Mutating a nanobody against a Mei2-like RNA recognition motif

The target is a Mei2-like C-terminal RNA recognition motif domain-containing protein from Triticeae, possibly just one domain of it: MIRNIPNKLTRASMMKLLDDHCARVNRRRGPGAVAAAYDFLYLPMDFSSRQRCSNKGYAFVNFTTAEAARGLHYALHGRGWHRSLGSGKIINIGAAYMQGRQRLVRHFSRSTFACHTDEYLPALFSPPRDGAADPPPAEPRHLGRRVPPRATPAVQPAAPAQ

The starting binder is a 117-residue nanobody: QVQLVESGGGLVQPGGSLRLSCAASRSISSFYEVGWYRQAPGKERESVASHFIDGTTKYADSVKGRFTISRDNAKNTVYLQMNSLKPEDTAVYYCTTGLLYSREDSWGQGTQVTVSS

A model of the two together, with the target as the first chain:
Amino acid sequence: MIRNIPNKLTRASMMKLLDDHCARVNRRRGPGAVAAAYDFLYLPMDFSSRQRCSNKGYAFVNFTTAEAARGLHYALHGRGWHRSLGSGKIINIGAAYMQGRQRLVRHFSRSTFACHTDEYLPALFSPPRDGAADPPPAEPRHLGRRVPPRATPAVQPAAPAQ
Amino acid sequence: QVQLVESGGGLVQPGGSLRLSCAASRSISSFYEVGWYRQAPGKERESVASHFIDGTTKYADSVKGRFTISRDNAKNTVYLQMNSLKPEDTAVYYCTTGLLYSREDSWGQGTQVTVSS
Repeated sequence: MIRNIPNKLTRASMMKLLDDHCARVNRRRGPGAVAAAYDFLYLPMDFSSRQRCSNKGYAFVNFTTAEAARGLHYALHGRGWHRSLGSGKIINIGAAYMQGRQRLVRHFSRSTFACHTDEYLPALFSPPRDGAADPPPAEPRHLGRRVPPRATPAVQPAAPAQ
Repeated sequence: QVQLVESGGGLVQPGGSLRLSCAASRSISSFYEVGWYRQAPGKERESVASHFIDGTTKYADSVKGRFTISRDNAKNTVYLQMNSLKPEDTAVYYCTTGLLYSREDSWGQGTQVTVSS
């Protein structure tokens, strides 16, 4: 889990961060090493604001290997965000690894989400995204179903424990 | 570390145009902000144009309508199209960029732009 995310960042921004990280790691990968890749991303959104939806300050990511998940922690944990974001938050990568793709799929596939766009649903990537631009990376396939947001804050499905 | 190399500076007459380029040593797709700053002799460095990860742009008031910033993520290159150049635009122009997850910006060595008759 990635914590302390500035609330104005989007899923697209988080995917750009993850793609860049994977591309860098994979460019330096030695012979026989498994590529760093992720196959799941969920950035929970808060719909209490009428002006703009914002994220809840955390995201769930599933890497295809534990080594890749540790690599993300090594690269990002304890770093600050770009100064133009106006955020003093410090990136916190959860020490507990994200539990495998199958558990995440089971947890979210039967859930409903109070959102107006698929961009706010949990996303799967098949094949996993490894930061390569060629071939073109997998488009997100969404889990769960949307329901219209209400004037009062909607309850989002709970994420798996870390 | 990201290395940045500016090019396209030079001498131009008032009313002329130049296109500055900034080649990055790494992918720019995750850069939260790419931008151009300039510094005239004896003056402080000032922001000219910024291009953000979400596609929005900002310009200094003195260059609005004359300058256009763009990125080409496939080529890892940032551009500044400068039109209707004035003598007041004479400066060293610096490319800058910062990753989404870093407070530290990378800066190029600069390229001289001189606008004189």

The modelled site on the target combines helix residues, including Lys16, Leu17, Arg27, Leu76 and Arg83 to Leu85, with a loop from Arg79 to His82 and a strand carrying Ile90 and Ile91. Numbering runs sequentially along each chain and follows no antibody scheme.

All structures here are predicted, and every verdict on binding is computed from them rather than measured. Each trial mutates the binder's loops (CDR1, CDR2 or CDR3) and is compared with the parent, the best design so far. The starting nanobody cannot be placed reliably on the target, so its residues have no contacts we can trust.

Trial 1. If we make Ser30Asp, adding a short acidic side chain to CDR1, do we lose predicted affinity?

Result: No, it is about the same. The binding mode is still uncertain, and the parent stays.

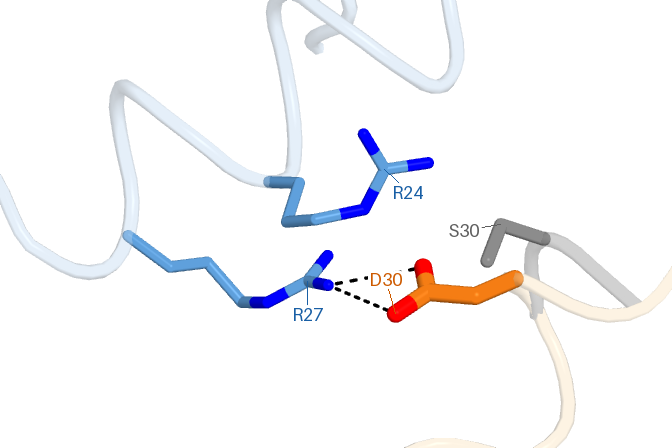
Ser30Asp near target Arg24 and Arg27, with the parent laid onto the new pose, the old side chain gray, the new one orange and target residues blue. Each close-up shows one of several predicted models, with close polar atoms joined by dashes; only those that persist from model to model count as bonds in the text.

Trial 2. Tyr32Leu in CDR1 and Tyr101Leu in CDR3 trade two aromatic rings for smaller aliphatic groups. Is predicted binding up, down or flat?

Result: Down. There is no dependable pose to interpret, and either mutation could be responsible.

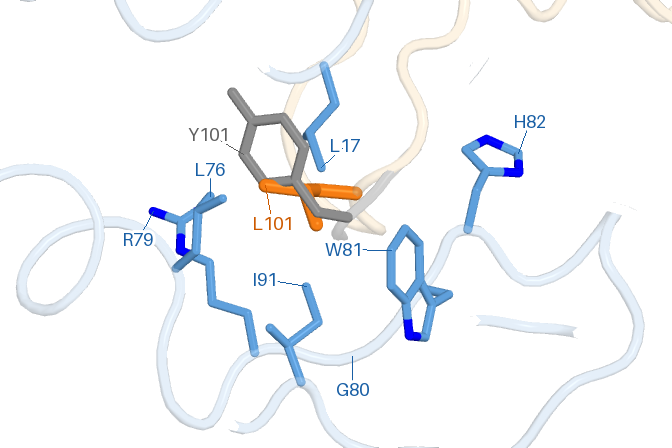
Tyr101Leu with target Leu17, Leu76, Arg79 to His82 and Ile91.

Trial 3. Ser29Asp adds an acid to CDR1, while Phe52Pro replaces an aromatic residue in CDR2 with proline. Where does this variant stand relative to the parent?

Result: Behind it in predicted binding. Proline may distort CDR2, but the pose is unresolved and the two effects cannot be separated.

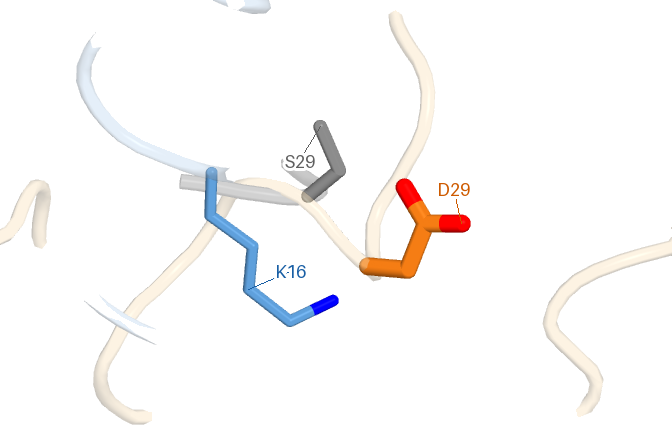
Ser29Asp with target Lys16.

Trial 4. Ser27Thr adds a methyl group in CDR1. How should it rank against the parent?

Result: Level in predicted binding. The new threonine only grazes target Asp20 and Arg27, probably too lightly to matter, and is not kept.

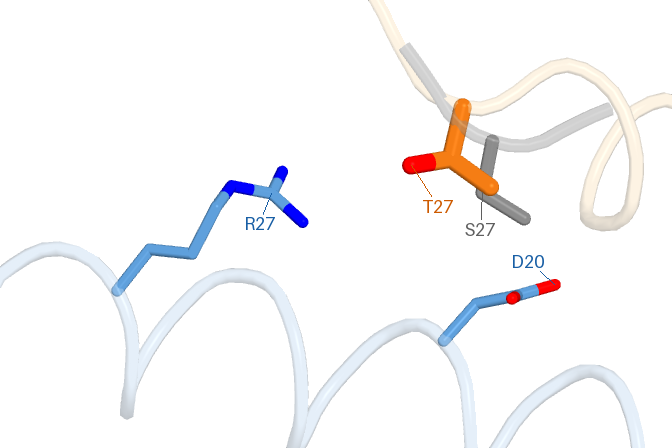
Ser27Thr with target Asp20 and Arg27.

Trial 5. Ser102Phe puts a bulky ring in place of a small polar group in CDR3. What is the effect on affinity?

Result: Predicted affinity decreases. No reliable contacts are available to explain why.

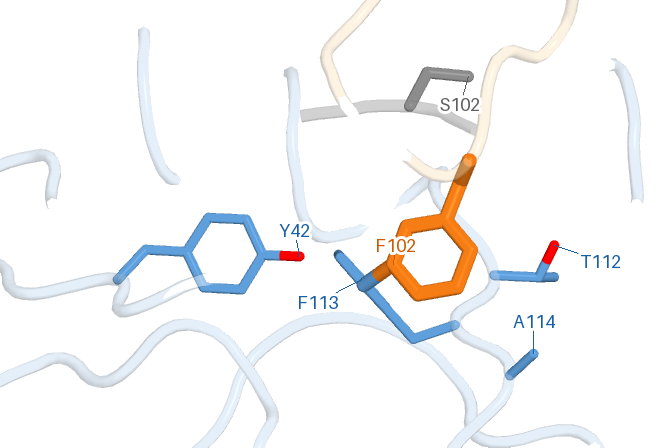
Ser102Phe with target Tyr42, Thr112, Phe113 and Ala114, the parent laid onto the new pose.

Trial 6. If we make Ser29Ala and Ser30Asn, exchanging two CDR1 serines for a small nonpolar residue and an amide, do we lose predicted affinity?

Result: No, it is roughly kept. The nanobody's placement remains doubtful, and neither mutation is carried forward.

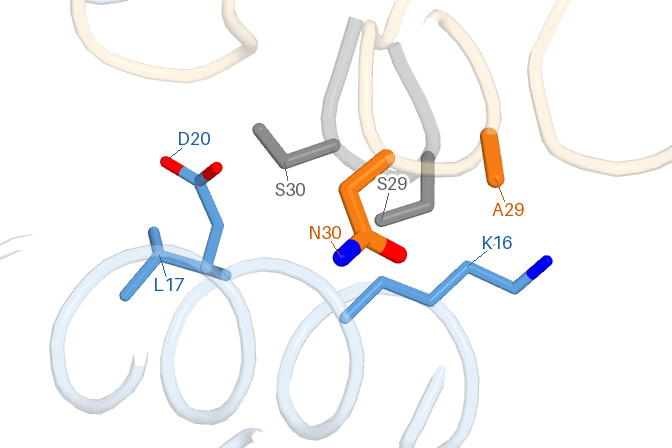
Ser29Ala and Ser30Asn with target Lys16, Leu17 and Asp20.

Trial 7. Leu99Phe and Asp105Glu enlarge two CDR3 side chains without changing their charge. Is predicted binding up, down or flat?

Result: Down. Without a credible pose or single mutants, the loss cannot be assigned to either.

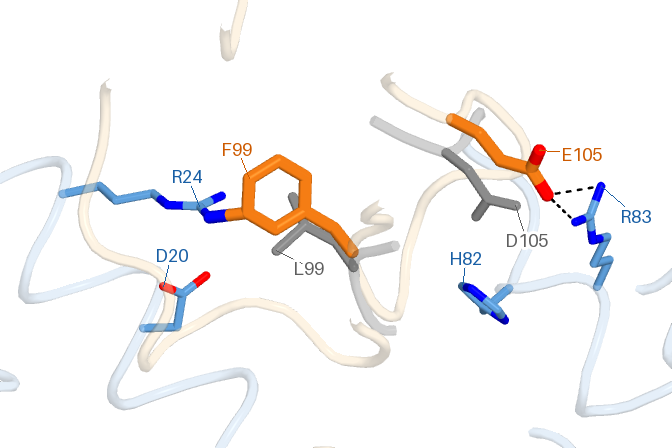
Leu99Phe and Asp105Glu with target Asp20, Arg24, His82 and Arg83.

Trial 8. Ser29Asn offers a larger polar group in CDR1. Where does it stand relative to the parent?

Result: Level with it in the prediction. The pose is still unsettled, and serine stays.

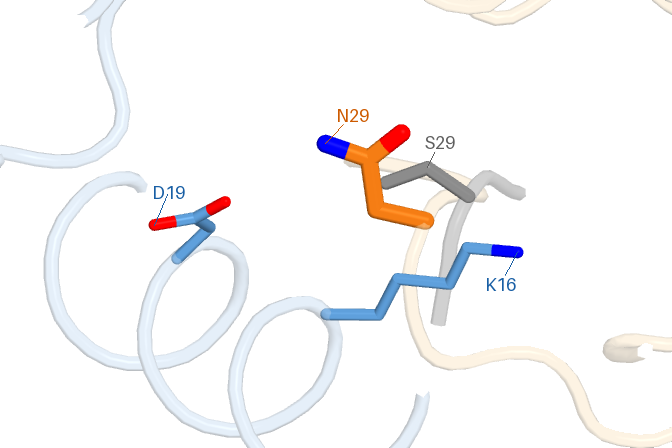
Ser29Asn with target Lys16 and Asp19.

Trial 9. Tyr101Asn replaces a CDR3 ring with a small amide. How should it rank against the parent?

Result: Below it in predicted binding. Losing nonpolar surface is a plausible cause, though no trustworthy contacts confirm it.

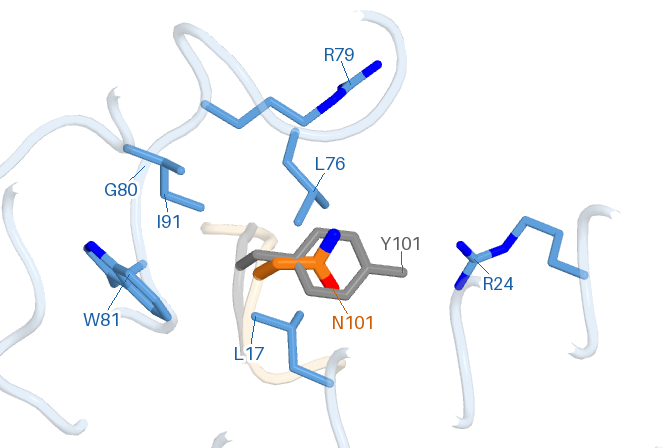
Tyr101Asn with target Leu17, Arg24, Leu76, Arg79 to Trp81 and Ile91.

Trial 10. Still on the starting sequence, Ser30Glu adds an acid to CDR1 and Glu33Tyr replaces another with an aromatic ring. What is the effect on affinity?

Result: Predicted affinity increases, and this variant becomes the parent. The nanobody now has an interpretable pose, in which its Glu30 forms a salt bridge with target Arg27 and its Tyr33 rests against target His82. Both pairings make chemical sense, since glutamate complements arginine and tyrosine offers histidine a broad, flat surface. The mutations arrive together, so neither can claim the gain alone.

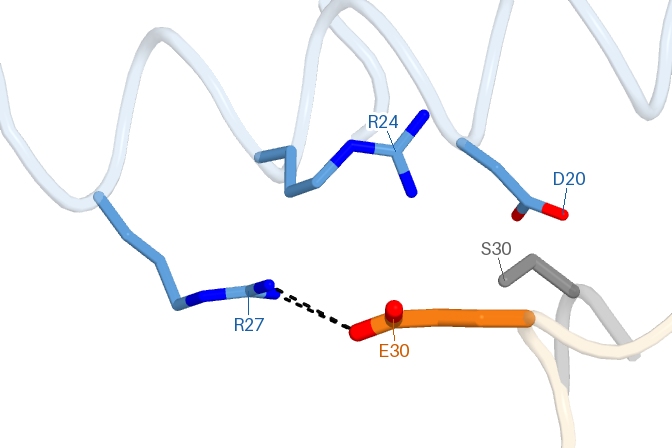
Ser30Glu with target Asp20, Arg24 and Arg27, the previous parent laid onto the new pose.

Trial 11. Asp105Pro replaces a CDR3 aspartate that hydrogen-bonds to target His82 and forms a salt bridge with target Arg83. Do we lose predicted affinity?

Result: Yes, it falls sharply. The nanobody can no longer be placed with confidence. Proline's side chain can make neither interaction, which likely explains the loss, and it may also bend the loop unfavorably.

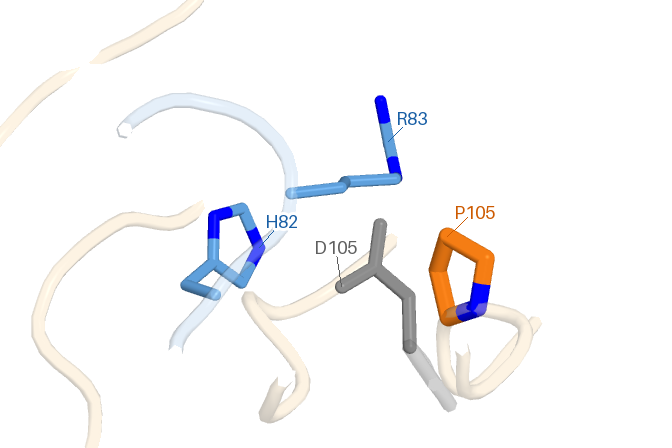
Asp105Pro with target His82 and Arg83, the variant laid onto the parent's pose.

Trial 12. Ser29Gly removes the side chain of a CDR1 residue whose backbone hydrogen-bonds to target Lys16. Is predicted binding up, down or flat?

Result: Flat. Glycine only brushes Lys16, suggesting that neither the serine side chain nor that hydrogen bond contributes much. The parent is unchanged.

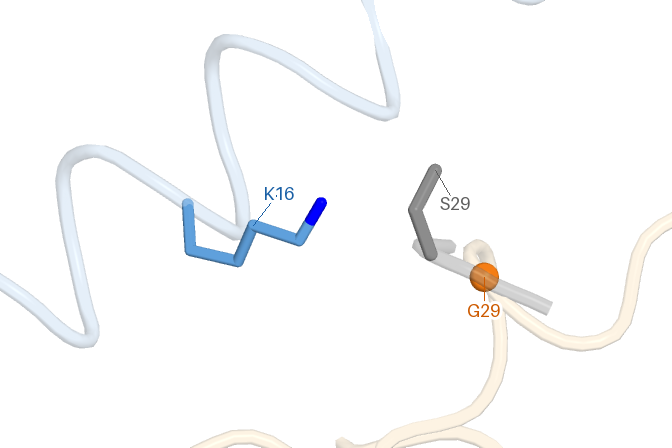
Ser29Gly with target Lys16.

Trial 13. Tyr101Leu now comes alone. The parent's tyrosine lies against target Leu17, Leu76 and Arg79 and hydrogen-bonds to target Arg24. Where does the variant stand?

Result: Ahead in predicted binding, making it the new parent. Leucine gives up the hydrogen bond, keeps the other contacts and adds target Trp81 and Ile91. Its branched side chain probably fits this largely hydrophobic patch better than a flat ring does. The same mutation is part of the losing pair in trial 2, where Tyr32Leu or the different parent may account for the contrast.

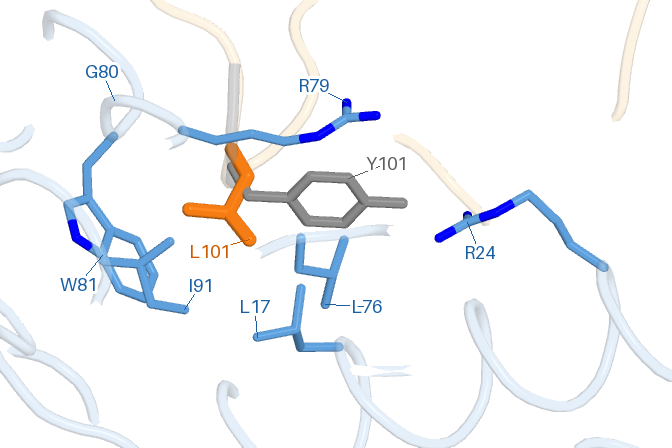
Tyr101Leu with target Leu17, Arg24, Leu76, Arg79 to Trp81 and Ile91.

Trial 14. Leu100Gly strips the neighboring CDR3 side chain. This leucine nestles against target Leu9, Leu17 and Trp81, while its backbone hydrogen-bonds to that of target His82. How should the variant rank against the parent?

Result: Far below it in predicted binding. The pose becomes unreliable. Glycine could in principle keep the backbone bond, but it probably leaves a hydrophobic gap and loosens the loop.

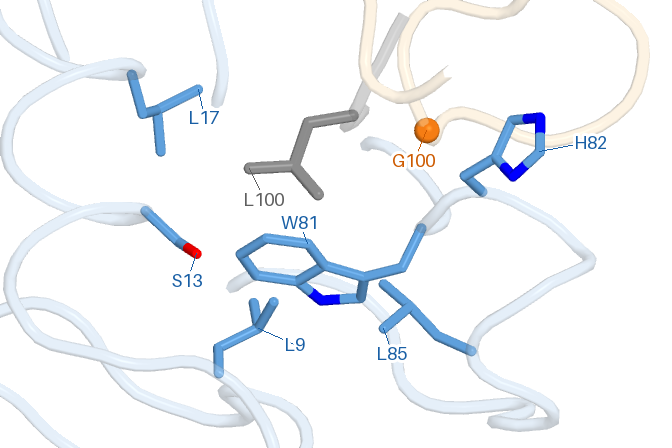
Leu100Gly with target Leu9, Ser13, Leu17, Trp81, His82 and Leu85, the variant laid onto the parent's pose.

Trial 15. Ile53Ser replaces a hydrophobic CDR2 residue that leans on target Lys16. What is the effect on affinity?

Result: Predicted affinity increases, and the mutation joins the parent. Serine also sits against Lys16, so the contacts alone do not explain the gain. A small polar group may be more comfortable than isoleucine beside a charged lysine.

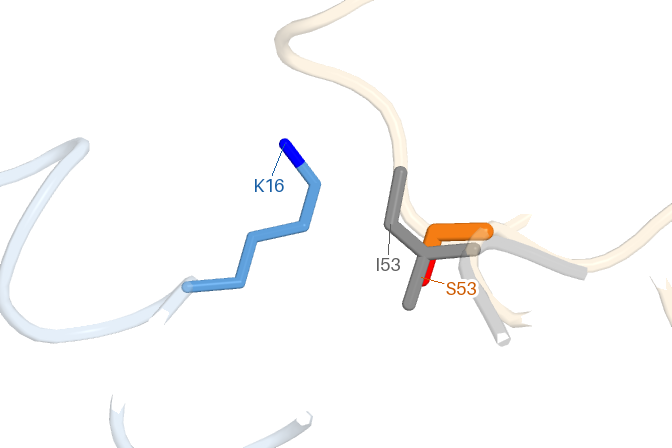
Ile53Ser with target Lys16.

Trial 16. Asp105Arg reverses the charge of the CDR3 residue paired with target His82 and Arg83. Do we lose predicted affinity?

Result: Yes, by a wide margin. No convincing pose remains. The likely reason is that an attraction to Arg83 becomes a repulsion, with extra bulk to accommodate as well. Together with the proline result, this points to the value of the acidic group.

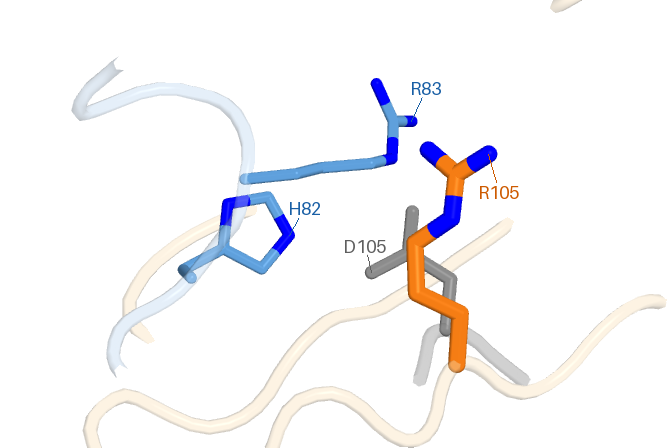
Asp105Arg with target His82 and Arg83, the variant laid onto the parent's pose.

Trial 17. Arg103Pro replaces a CDR3 arginine that contacts target Gly80 and hydrogen-bonds to the backbone of target Gly88 and Lys89. Is predicted binding up, down or flat?

Result: Down. Proline keeps the Gly80 contact but loses the hydrogen bonds. Arginine's long reach and hydrogen-bond donors seem to matter here, and it stays.

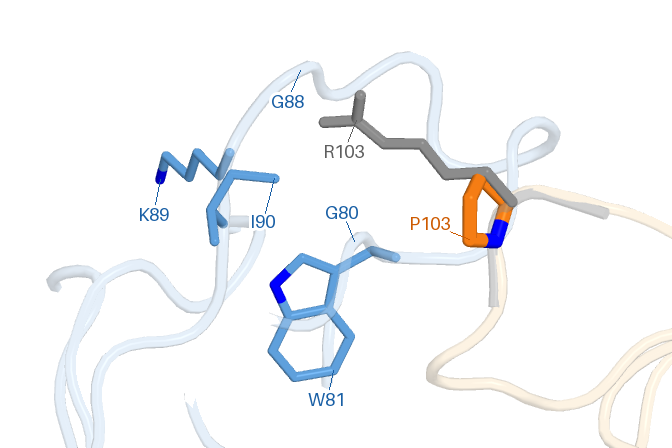
Arg103Pro with target Gly80, Trp81, Gly88, Lys89 and Ile90.

The best design carries Ser30Glu, Glu33Tyr, Ile53Ser and Tyr101Leu. It is predicted to bind far better than the start, although its modelled interface is only moderately confident.

Its sequence is: QVQLVESGGGLVQPGGSLRLSCAASRSISEFYYVGWYRQAPGKERESVASHFSDGTTKYADSVKGRFTISRDNAKNTVYLQMNSLKPEDTAVYYCTTGLLLSREDSWGQGTQVTVSS

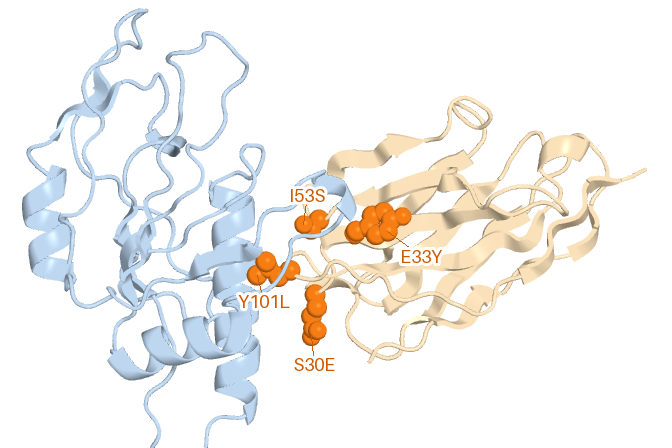
The whole final complex, with the target pale blue, the binder pale orange and the side chains that differ from the start as orange spheres.

The predictions favor a binder whose CDR3 carries most of the interface. They prefer leucines at binder positions 100 and 101, covering the hydrophobic surface formed by target Leu9, Leu17, Leu76, Trp81 and Ile91. The backbones of binder Leu100 and Ser102 pair with those of target His82 and Gly80, respectively. Around this core, they favor arginine at 103 to reach the backbone of target Gly88 and Lys89, and aspartate at 105 to meet target His82 and Arg83.

Aromatic residues support the modelled interface. Binder Tyr32 and Tyr33 lie against target His82, binder Phe52 meets target Ser84, and framework Tyr37 hydrogen-bonds to target Arg83, though none is tested alone. Glu30 is favored only as a pair with Tyr33, and its salt bridge is not among the final design's contacts. Beside target Lys16, serine is preferred to isoleucine at binder position 53, while position 29 tolerates glycine or asparagine.

Above all, the predictions argue against removing the side chain at binder position 100 or replacing the acid at 105 with proline or a positive charge. They also disfavor proline at 103 and, on the weaker evidence of uncertain poses, asparagine at 101 and phenylalanine at 102.